# An antibody Fv against a Burkholderia helix-turn-helix protein

An arginine stood out on this helix-turn-helix domain-containing protein from Burkholderia. It projected from a helix that also carried glutamates, offering a long aliphatic stem for packing and a charged tip for hydrogen bonding.

Target sequence: MSLHHENLAWEIELPSVKKIVLLAIARAANLNNRECCPSVQHLAFKCGLSESAVRSGIEALVELGLLEVMKVPGKGRVYRVMLGVEQPA

Starting Fv: VH: QVQLVQSGGEVKKPGASVKVSCKASGYTFTVYQLSWVRQAPGQGLEWMGWIVPLNRKTNYEQKFQGRVTMTTDTSTGTAYMELRSLTSDDTAVYYCARFNPELEPFSDDDPRAVWGQGTTVTVSS VL: DIQLTQSPDSLAVSLGERATINCKSSQSVYNDFTEKNKLAWYQQKPGQPPKLLIYWASTRASGVPDRFSGSGSGTDFTLTISSLQAEDVAVYYCQQYFNLRYTFGGGTKVDIK

Folding the sequences together gives this model.
Amino acid sequence: MSLHHENLAWEIELPSVKKIVLLAIARAANLNNRECCPSVQHLAFKCGLSESAVRSGIEALVELGLLEVMKVPGKGRVYRVMLGVEQPA
Amino acid sequence: QVQLVQSGGEVKKPGASVKVSCKASGYTFTVYQLSWVRQAPGQGLEWMGWIVPLNRKTNYEQKFQGRVTMTTDTSTGTAYMELRSLTSDDTAVYYCARFNPELEPFSDDDPRAVWGQGTTVTVSS
Amino acid sequence: DIQLTQSPDSLAVSLGERATINCKSSQSVYNDFTEKNKLAWYQQKPGQPPKLLIYWASTRASGVPDRFSGSGSGTDFTLTISSLQAEDVAVYYCQQYFNLRYTFGGGTKVDIK
């Protein structure tokens, strides 16, 4: 759980569905390795969204480079928060 | 009103470079992918790549890898596409486009796809 | 890369009749996480940029007339114009956005017979 990553997420202007999904994942992420593995059902509950809206929000955040996703056998999807990481063009 | 406005047409010689600009307005520039698509005369649409201004992440089509550079200036809301080592095969209309069906719009009137008016680049010897 | 093959290359249809355009992808564009087909259809009239008609294979974009519909799943997709109007004379393109790389079909020119 990390307030640091959540604070960074507040600074990004996003449409509401993507914003709340990013905030929930960023708060759940470990401070040191940036990773968490909340279920889509759990995120839907926390965000007050349908599972479909959560899934679409996650994919949009990946397309923006704000999240990375790794499938881990036995764990499902592991999310890595890519906030505070900037690459020169 | 969401708009993409492009720089004017250009005539270039083979071997030169061209840099086309695309000024965005009416939306949050940083958090949408912006694609470049070209269309040679009488031909179909050809995707060249996209850029995310927020973190400058790019994805180039393999054909253009090594010849294209996409950049942004977030202070002006402007995207640029530079194509190097031009040949006559690069004669086309070049479009910038914002189309991310997975991204919800900020408002009811924000379309899922927005295209610039196009920039004609002519490469002639 | 995912290749898209459109058929036919051109099509002539009488006013008020049905026009049917096919798009086949070299591999599935179905995203099992979002449960969406990542396939769009565009209309392009001469001298204009393309206009989005359909996304997610079958969802009509805002302001697009009801006569335009999309169908199909996986690798095989269809755009249908149920009653062709004069303003529908254009070139139609399918586009995939499945793998963070976008590709377009070769286009289908629709004319009035």
């Amino acid at each position: 759980m990390s307030l640091h990553h959540e604070n960074l997420a507040w600074e990004i202007e996003l449409p509401s569905v993507k914003k709340i999904v990013l905030l929930a994942i960023a708060r759940a992420a470990n401070l040191n390795n940036r990773e968490c593995c909340p279920s889509v059902q759990h995120l839907a509950f926390k965000c007050g969204l349908s599972e479909s809206a959560v899934r679409s929000g996650i994919e949009a955040l990946v397309e923006l480079g704000l999240l990375e996703v790794m499938k881990v056998p036995g764990k499902g999807r592991v999310y890595r928060v890519m906030l505070g990481v900037e690459q020169p063009a | 009103q969401v708009q993409l406005v492009q720089s004017g047409g250009e005539v270039k010689k083979p071997g030169a470079s061209v840099k086309v600009s695309c000024k965005a307005s009416g939306y949050t520039f940083t958090v949408y992918q912006l694609s470049w698509v070209r269309q040679a005369p009488g031909q179909g649409l050809e995707w060249m790549g996209w850029i995310v201004p927020l973190n400058r992440k790019t994805n180039y089509e393999q054909k253009f890898q090594g010849r294209v550079t996409m950049t942004t200036d977030t202070s002006t809301g402007t995207a640029y596409m530079e194509l190097r080592s031009l040949t006559s095969d690069d004669t086309a209309v070049y479009y910038c486009a914002r189309f991310n069906p997975e991204l919800e719009p900020f408002s009811d009137d924000d379309p899922r796809a927005v295209w610039g008016q196009g920039t004609t680049v002519t490469v002639s010897s | 890369d995912i290749q898209l093959t459109q058929s036919p290359d051109s099509l002539a249809v009488s006013l008020g009749e049905r026009a049917t355009i096919n798009c086949k992808s070299s591999q599935s564009v179905y995203n099992d996480f979002t449960e969406k087909n990542k396939l769009a259809w565009y209309q392009q009239k001469p001298g204009q940029p393309p206009k989005l008609l359909i996304y997610w294979a079958s969802t009509r974009a805002s302001g697009v007339p009801d006569r335009f519909s999309g169908s199909g799943s996986g690798t095989d997709f269809t755009l249908t114009i149920s009653s062709l109007q004069a303003e529908d004379v254009a070139v139609y393109y399918c586009q995939q956005y499945f793998n963070l790389r976008y590709t377009f079909g070769g286009g289908t020119k629709v004319d009035i017979k």

All structures and binding outcomes were computational predictions, and none was measured. Binder residues carry H: (heavy chain) or L: (light chain), target residues have no prefix, and numbering is sequential along each chain. Each trial modified the parent, the best design so far.

## Trial 1

H:F106->I/L:F33->D replaced two aromatic rings. H:F106 in CDR-H3 lay against E13, L14 and P15. L:F33 in CDR-L1 nestled among V40, R55, I58, E59 and R77, its backbone hydrogen-bonded to R55. The binder with these replacements was a far weaker predicted hit than the parent. No reliable pose emerged. Aspartate plausibly sacrificed packing and repelled E59, although either replacement could have been responsible.

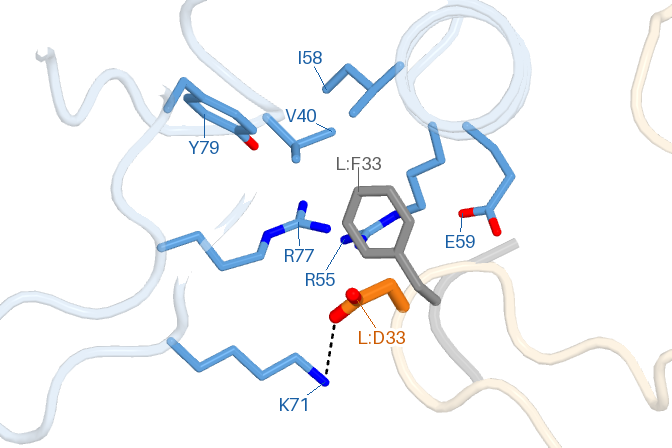
L:F33->D is shown with V40, R55, I58, E59 and R77, with the old side chain gray, the new one orange and target residues blue. Only one of the repeated predictions is pictured each time, with dashes for its possible hydrogen bonds; the discussion ignores those that don't recur across predictions.

## Trial 2

H:Y32->H/H:R56->I altered the rim, where H:Y32 in CDR-H1 grazed P15 and L64, and H:R56 in CDR-H2 brushed the target's C-terminal tail. Afterward, predicted affinity was about the same. Histidine stayed peripheral and isoleucine made no lasting contact, suggesting that neither original side chain contributed much.

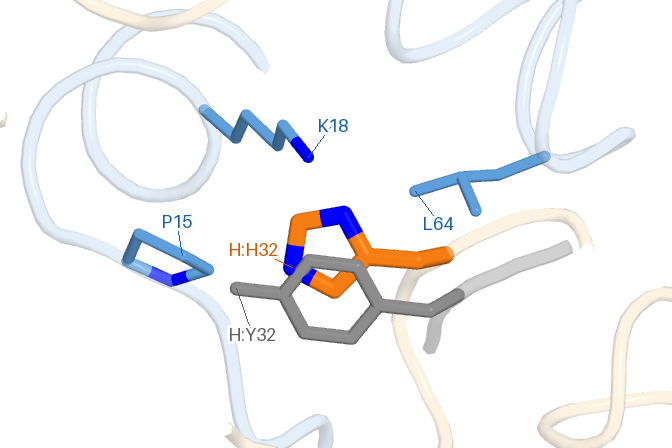
H:Y32->H is shown with P15, K18 and L64.

## Trial 3

H:L54->V/L:N31->I changed a CDR-H2 leucine resting on L66 and a CDR-L1 asparagine skimming E59. The resulting sequence was predicted to bind far more loosely. It could not be placed confidently. Valine may have fallen short of L66, or isoleucine may have suited the acidic neighborhood poorly.

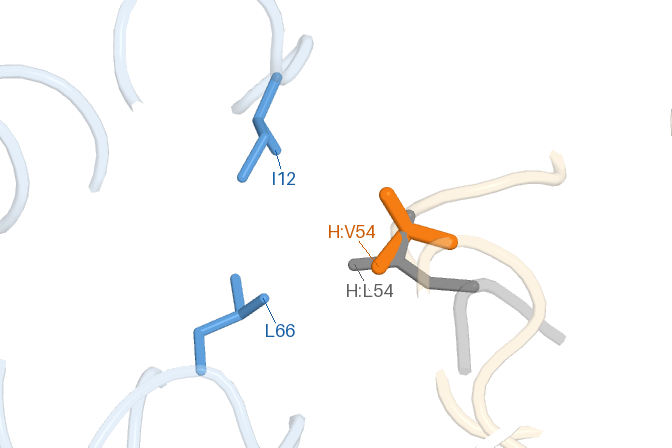
H:L54->V is shown with I12 and L66.

## Trial 4

H:N55->S/L:F33->L replaced a CDR-H2 asparagine, hydrogen-bonded to the L64 backbone, and the ring beside R55. This binder was a weaker predicted hit than the parent. Serine lost the hydrogen bond, while leucine kept R55, I58 and R77 but relinquished V40 and E59. Both smaller side chains probably lacked reach.

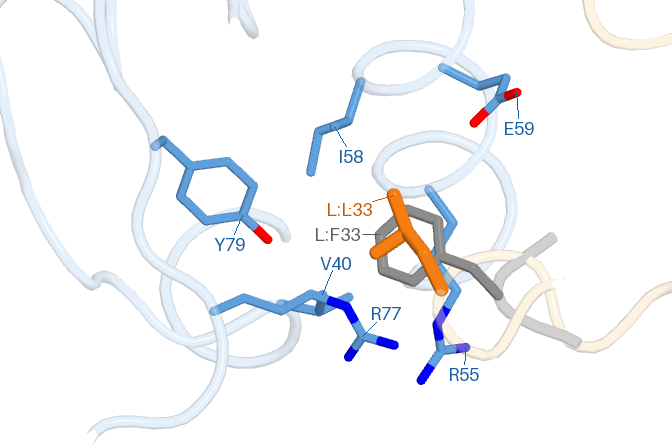
L:F33->L is shown with V40, R55, I58, E59 and R77.

## Trial 5

H:T28->K/H:V52->I changed a CDR-H1 threonine hydrogen-bonded to E13 and a CDR-H2 valine touching L64. After these replacements, computed affinity was essentially unchanged. Lysine formed a salt bridge with E13, and isoleucine still met L64. The new ion pair perhaps only repaid the cost of shedding water.

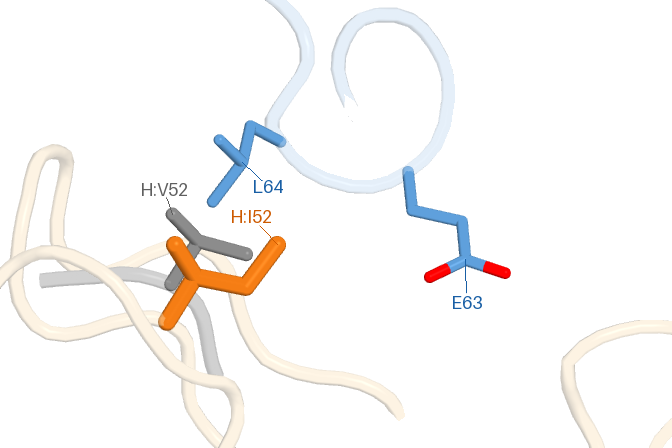
H:V52->I is shown with E63 and L64.

## Trial 6

H:Q33->I/H:P105->E replaced a CDR-H1 glutamine hydrogen-bonded to the E63 backbone and a CDR-H3 proline grazing P15. The sequence bound with similar tightness in the model. Glutamate merely brushed S52, while isoleucine packed against E63, possibly offsetting the lost bond.

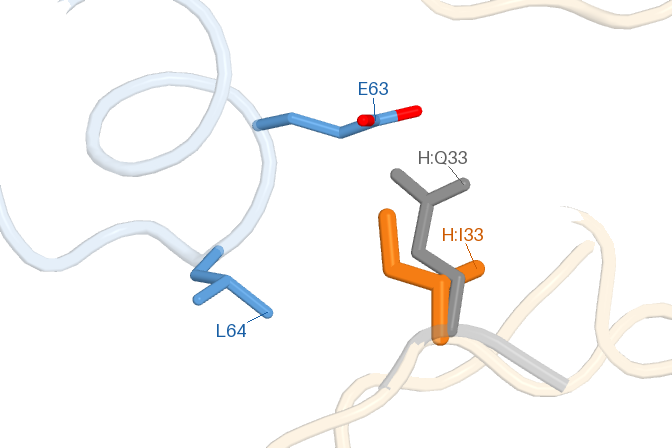
H:Q33->I is shown with E63 and L64.

## Trial 7

H:N55->Q/L:F33->E lengthened the side chain bonded to L64 and made the ring position beside R55 acidic. The binder was a much weaker predicted hit, with no dependable pose. As in trial 1, negative charge near E59 was a plausible cause, though glutamine might also have misplaced its amide.

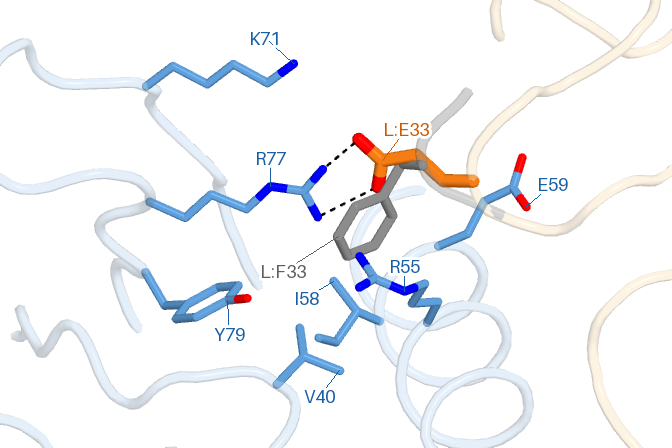
L:F33->E is shown with R55, I58, E59, K71 and R77.

## Trial 8

H:Q33->R/H:R56->I/L:F33->G changed the E63 backbone's partner, the arginine near the tail and the ring against I58. Afterward, predicted affinity was far lower, and the pose was uncertain. Since H:R56->I had been tolerated in trial 2, the missing ring or the bulky new arginine seemed likelier causes.

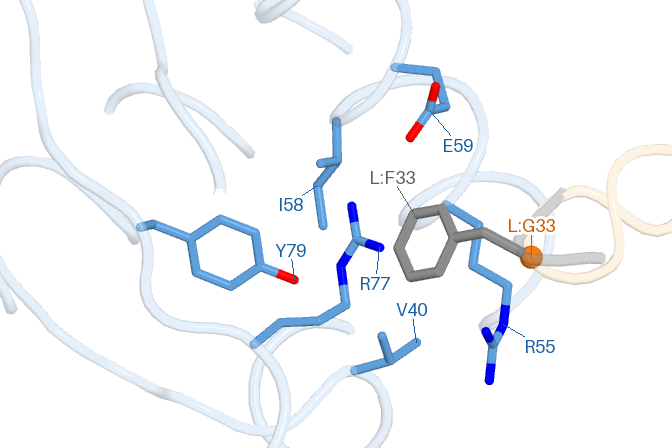
L:F33->G is overlaid on the parent's pose, with V40, R55, I58 and R77.

## Trial 9

H:F99->Y/L:R101->L altered CDR-H3 and CDR-L3 residues without persistent target contacts. The sequence was predicted to bind about as tightly as the parent. Neither new side chain engaged the target, which probably explained the indifference. The starting design remained the parent.

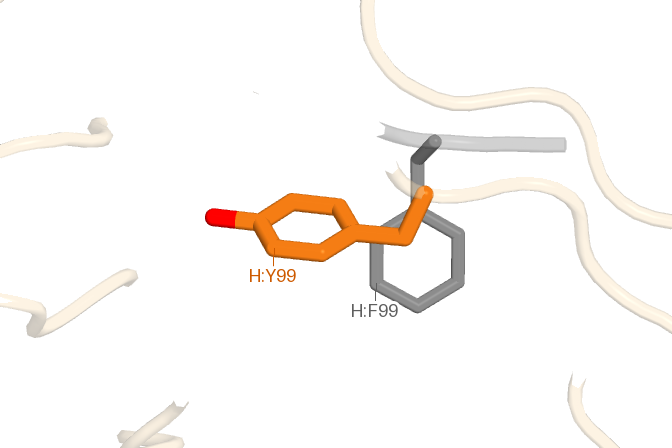
H:F99->Y is shown with no target residue close enough to draw.

## Trial 10

H:T28->L/H:K57->R/L:L100->M changed the threonine bonded to E13, a CDR-H2 lysine grazing G65 and a CDR-L3 leucine against E63. This binder was a stronger predicted hit and became the parent. H:L28 gave up the hydrogen bond but covered both E13 and L14, H:R57 lay against G65 and Q87, and L:M100 retained E63. Broader packing on the target's loops probably helped, although no replacement was tested alone.

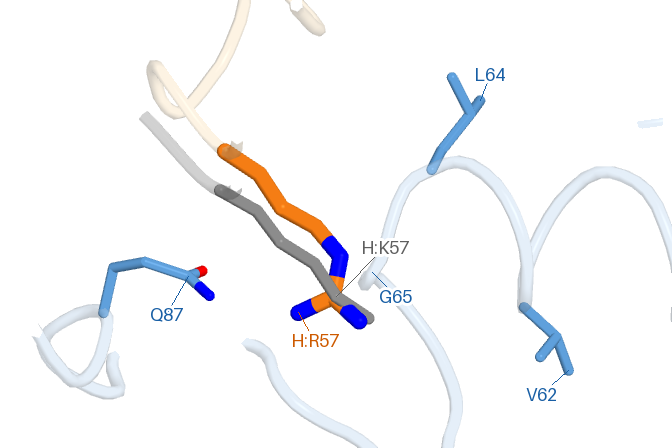
H:K57->R is shown with V62, L64, G65 and Q87.

## Trial 11

H:L28->Y/H:N55->V/H:R57->Y replaced the leucine on E13 and L14, the asparagine bonded to L64, and the arginine on G65 and Q87. After this change, modelled affinity was much lower. No trustworthy pose remained. Valine's side chain could not donate a hydrogen bond, and the rigid tyrosines may have fitted poorly.

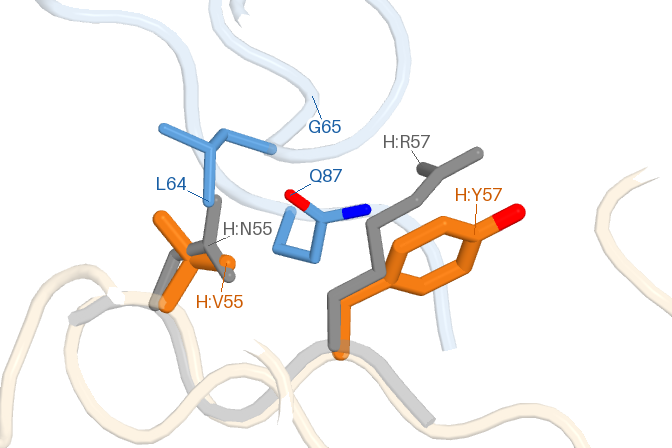
H:N55->V/H:R57->Y is overlaid on the parent's pose, with L64, G65 and Q87.

## Trial 12

H:L103->E/L:N31->T/L:M100->I changed a CDR-H3 leucine against K18 and A60, the asparagine near E59 and the methionine on E63. The sequence was predicted to bind more loosely. H:E103 gained a salt bridge with K18 but lost A60, L:T31 still skimmed E59, and L:I100 left E63. Neighboring H:E102 also came close to E59, so repulsion and lost packing may have outweighed the attraction.

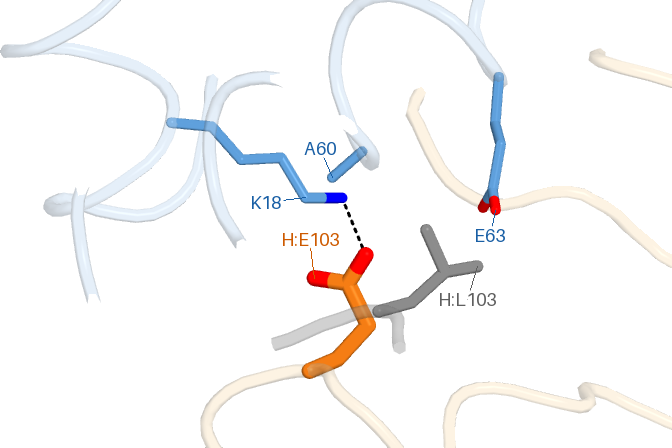
H:L103->E is shown with K18, A60 and E63.

## Trial 13

H:Y32->R/H:R57->I replaced the tyrosine lightly touching P15, K18 and L64, and the arginine on G65 and Q87. This binder was a far weaker predicted hit than the parent. H:R32 only grazed L64, H:I57 kept G65 without Q87, and H:E104 stopped packing against V17. These modest shifts did not explain so large a drop.

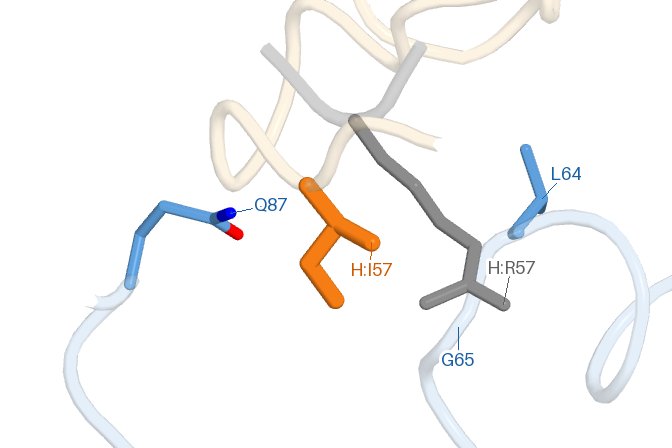
H:R57->I is shown with L64, G65 and Q87.

## Trial 14

H:E102->Q/H:L103->P changed adjacent CDR-H3 residues, a glutamate just reaching E63 and the leucine on K18 and A60. Afterward, predicted affinity was higher, and both replacements were kept. Glutamine hydrogen-bonded to E63 and packed against E59 and A60, while proline met S56. H:E104 gained a salt bridge with K18, and H:P105 settled against V17. Removing a negative charge beside the helix's glutamates plausibly eased repulsion, and proline may have steadied the loop.

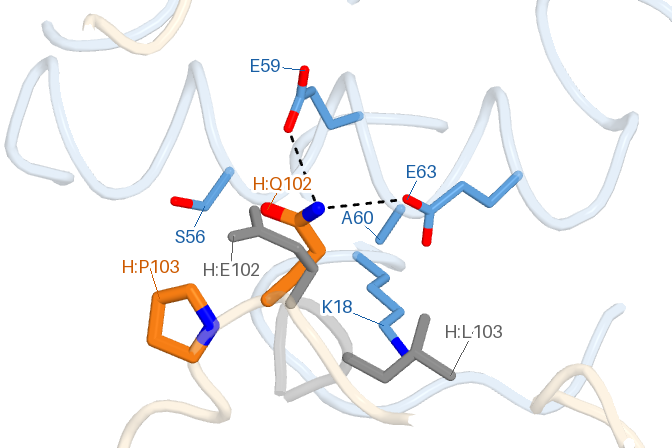
H:E102->Q/H:L103->P is shown with K18, S56, E59, A60 and E63.

## Trial 15

H:R57->T/H:P103->A shrank the residues touching G65 and S56, respectively. The sequence bound more loosely in the model. Neither new residue held a contact, and both the H:E104 bridge to K18 and the H:P105 contact with V17 disappeared. That fitted a loop-shaping role for proline, though losing arginine could also have mattered.

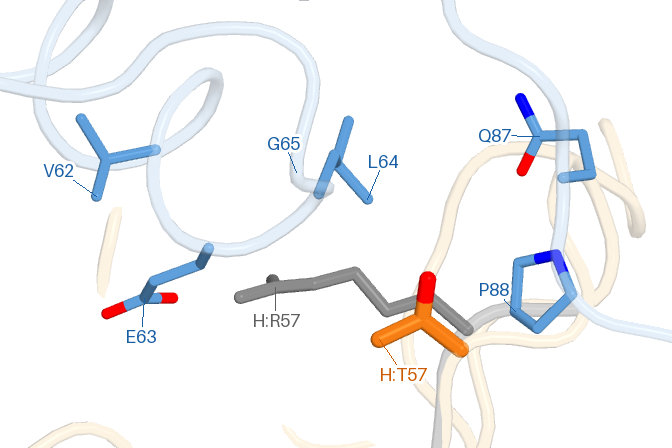
H:R57->T is shown with L64, G65, Q87 and P88.

## Trial 16

L:T34->I/L:K38->Y altered CDR-L1, where threonine rested on R55 and E59 and lysine formed a salt bridge with E59. The binder was a stronger predicted hit and became the parent. Isoleucine kept both neighbors, tyrosine only brushed E59, and H:F106 gained contact with V17. Better coverage of the aliphatic stems of R55 and E59 may have outweighed the lost bridge, but the contacts left the cause unclear.

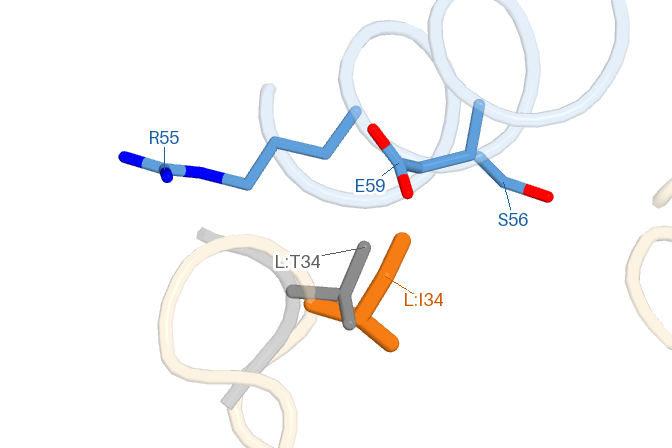
L:T34->I is shown with R55, S56 and E59.

## Trial 17

H:F99->L/L:Y102->R replaced CDR-H3 and CDR-L3 aromatics that had no stable target contact. After these replacements, computed affinity was lower. H:L99 stayed off the target, L:R102 formed a salt bridge with E63, and packing shifted around L14 and P15. The rings may have supported the binding loops from behind.

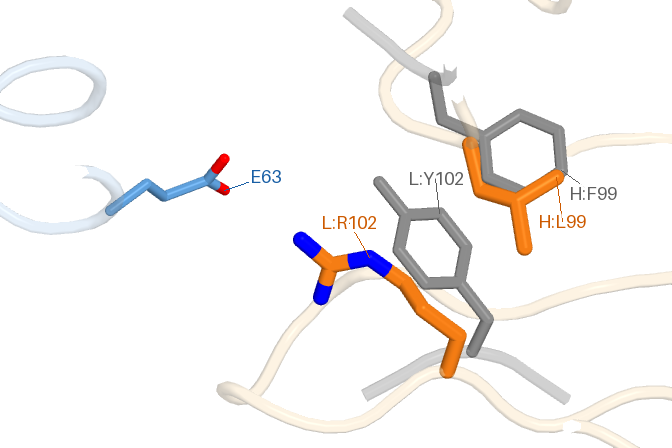
H:F99->L/L:Y102->R is shown with E63.

## Trial 18

H:P105->G/L:F33->M replaced the proline on V17 and the ring among V40, R55 and I58. The sequence was predicted to bind more loosely. Glycine lost V17, while methionine kept most of the ring's neighbors, exchanging V40 for Y79. Added flexibility at either position probably carried a cost that a new L:D32 salt bridge with R77 did not repay.

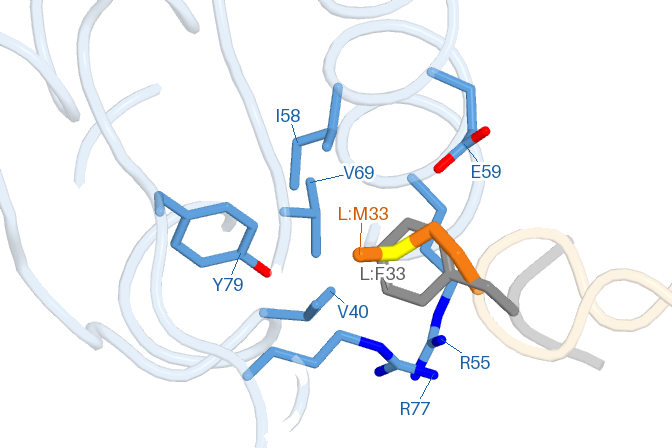
L:F33->M is shown with V40, R55, I58, R77 and Y79.

## The final design

The best design came from trial 16 and carried H:T28->L/H:K57->R/H:E102->Q/H:L103->P/L:T34->I/L:K38->Y/L:L100->M. It was predicted to bind far better than the start, with a confidently modelled interface.

Final sequence: VH: QVQLVQSGGEVKKPGASVKVSCKASGYLFTVYQLSWVRQAPGQGLEWMGWIVPLNRRTNYEQKFQGRVTMTTDTSTGTAYMELRSLTSDDTAVYYCARFNPQPEPFSDDDPRAVWGQGTTVTVSS VL: DIQLTQSPDSLAVSLGERATINCKSSQSVYNDFIEKNYLAWYQQKPGQPPKLLIYWASTRASGVPDRFSGSGSGTDFTLTISSLQAEDVAVYYCQQYFNMRYTFGGGTKVDIK

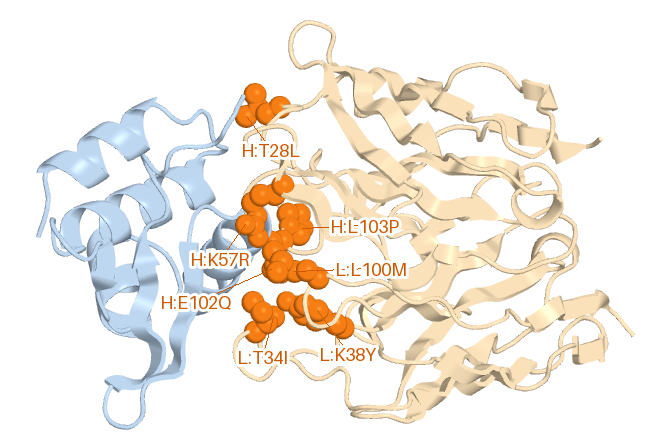
The final complex is shown with the target pale blue, the binder pale orange and side chains differing from the start as orange spheres.

## What the predictions favored

Around R55, the predictions favored phenylalanine at L:33 with a hydrophobic neighbor at L:34. In CDR-H3, they favored a neutral amide at H:102 facing E59 and E63, prolines at H:103 and H:105, and glutamate at H:104, which paired with K18 and hydrogen-bonded to the backbone from S16 to K18. Elsewhere, they favored leucines at H:28 and H:54 against L14 and L66, asparagine at H:55 for the L64 backbone, arginine at H:57 over G65, and methionine at L:100 on E63.

The changes to avoid were replacing L:F33 or H:N55, placing acids near E59, and trading packing for salt bridges, which did not reliably improve predicted binding. Because replacements always came in groups, these single-position preferences remained inferences.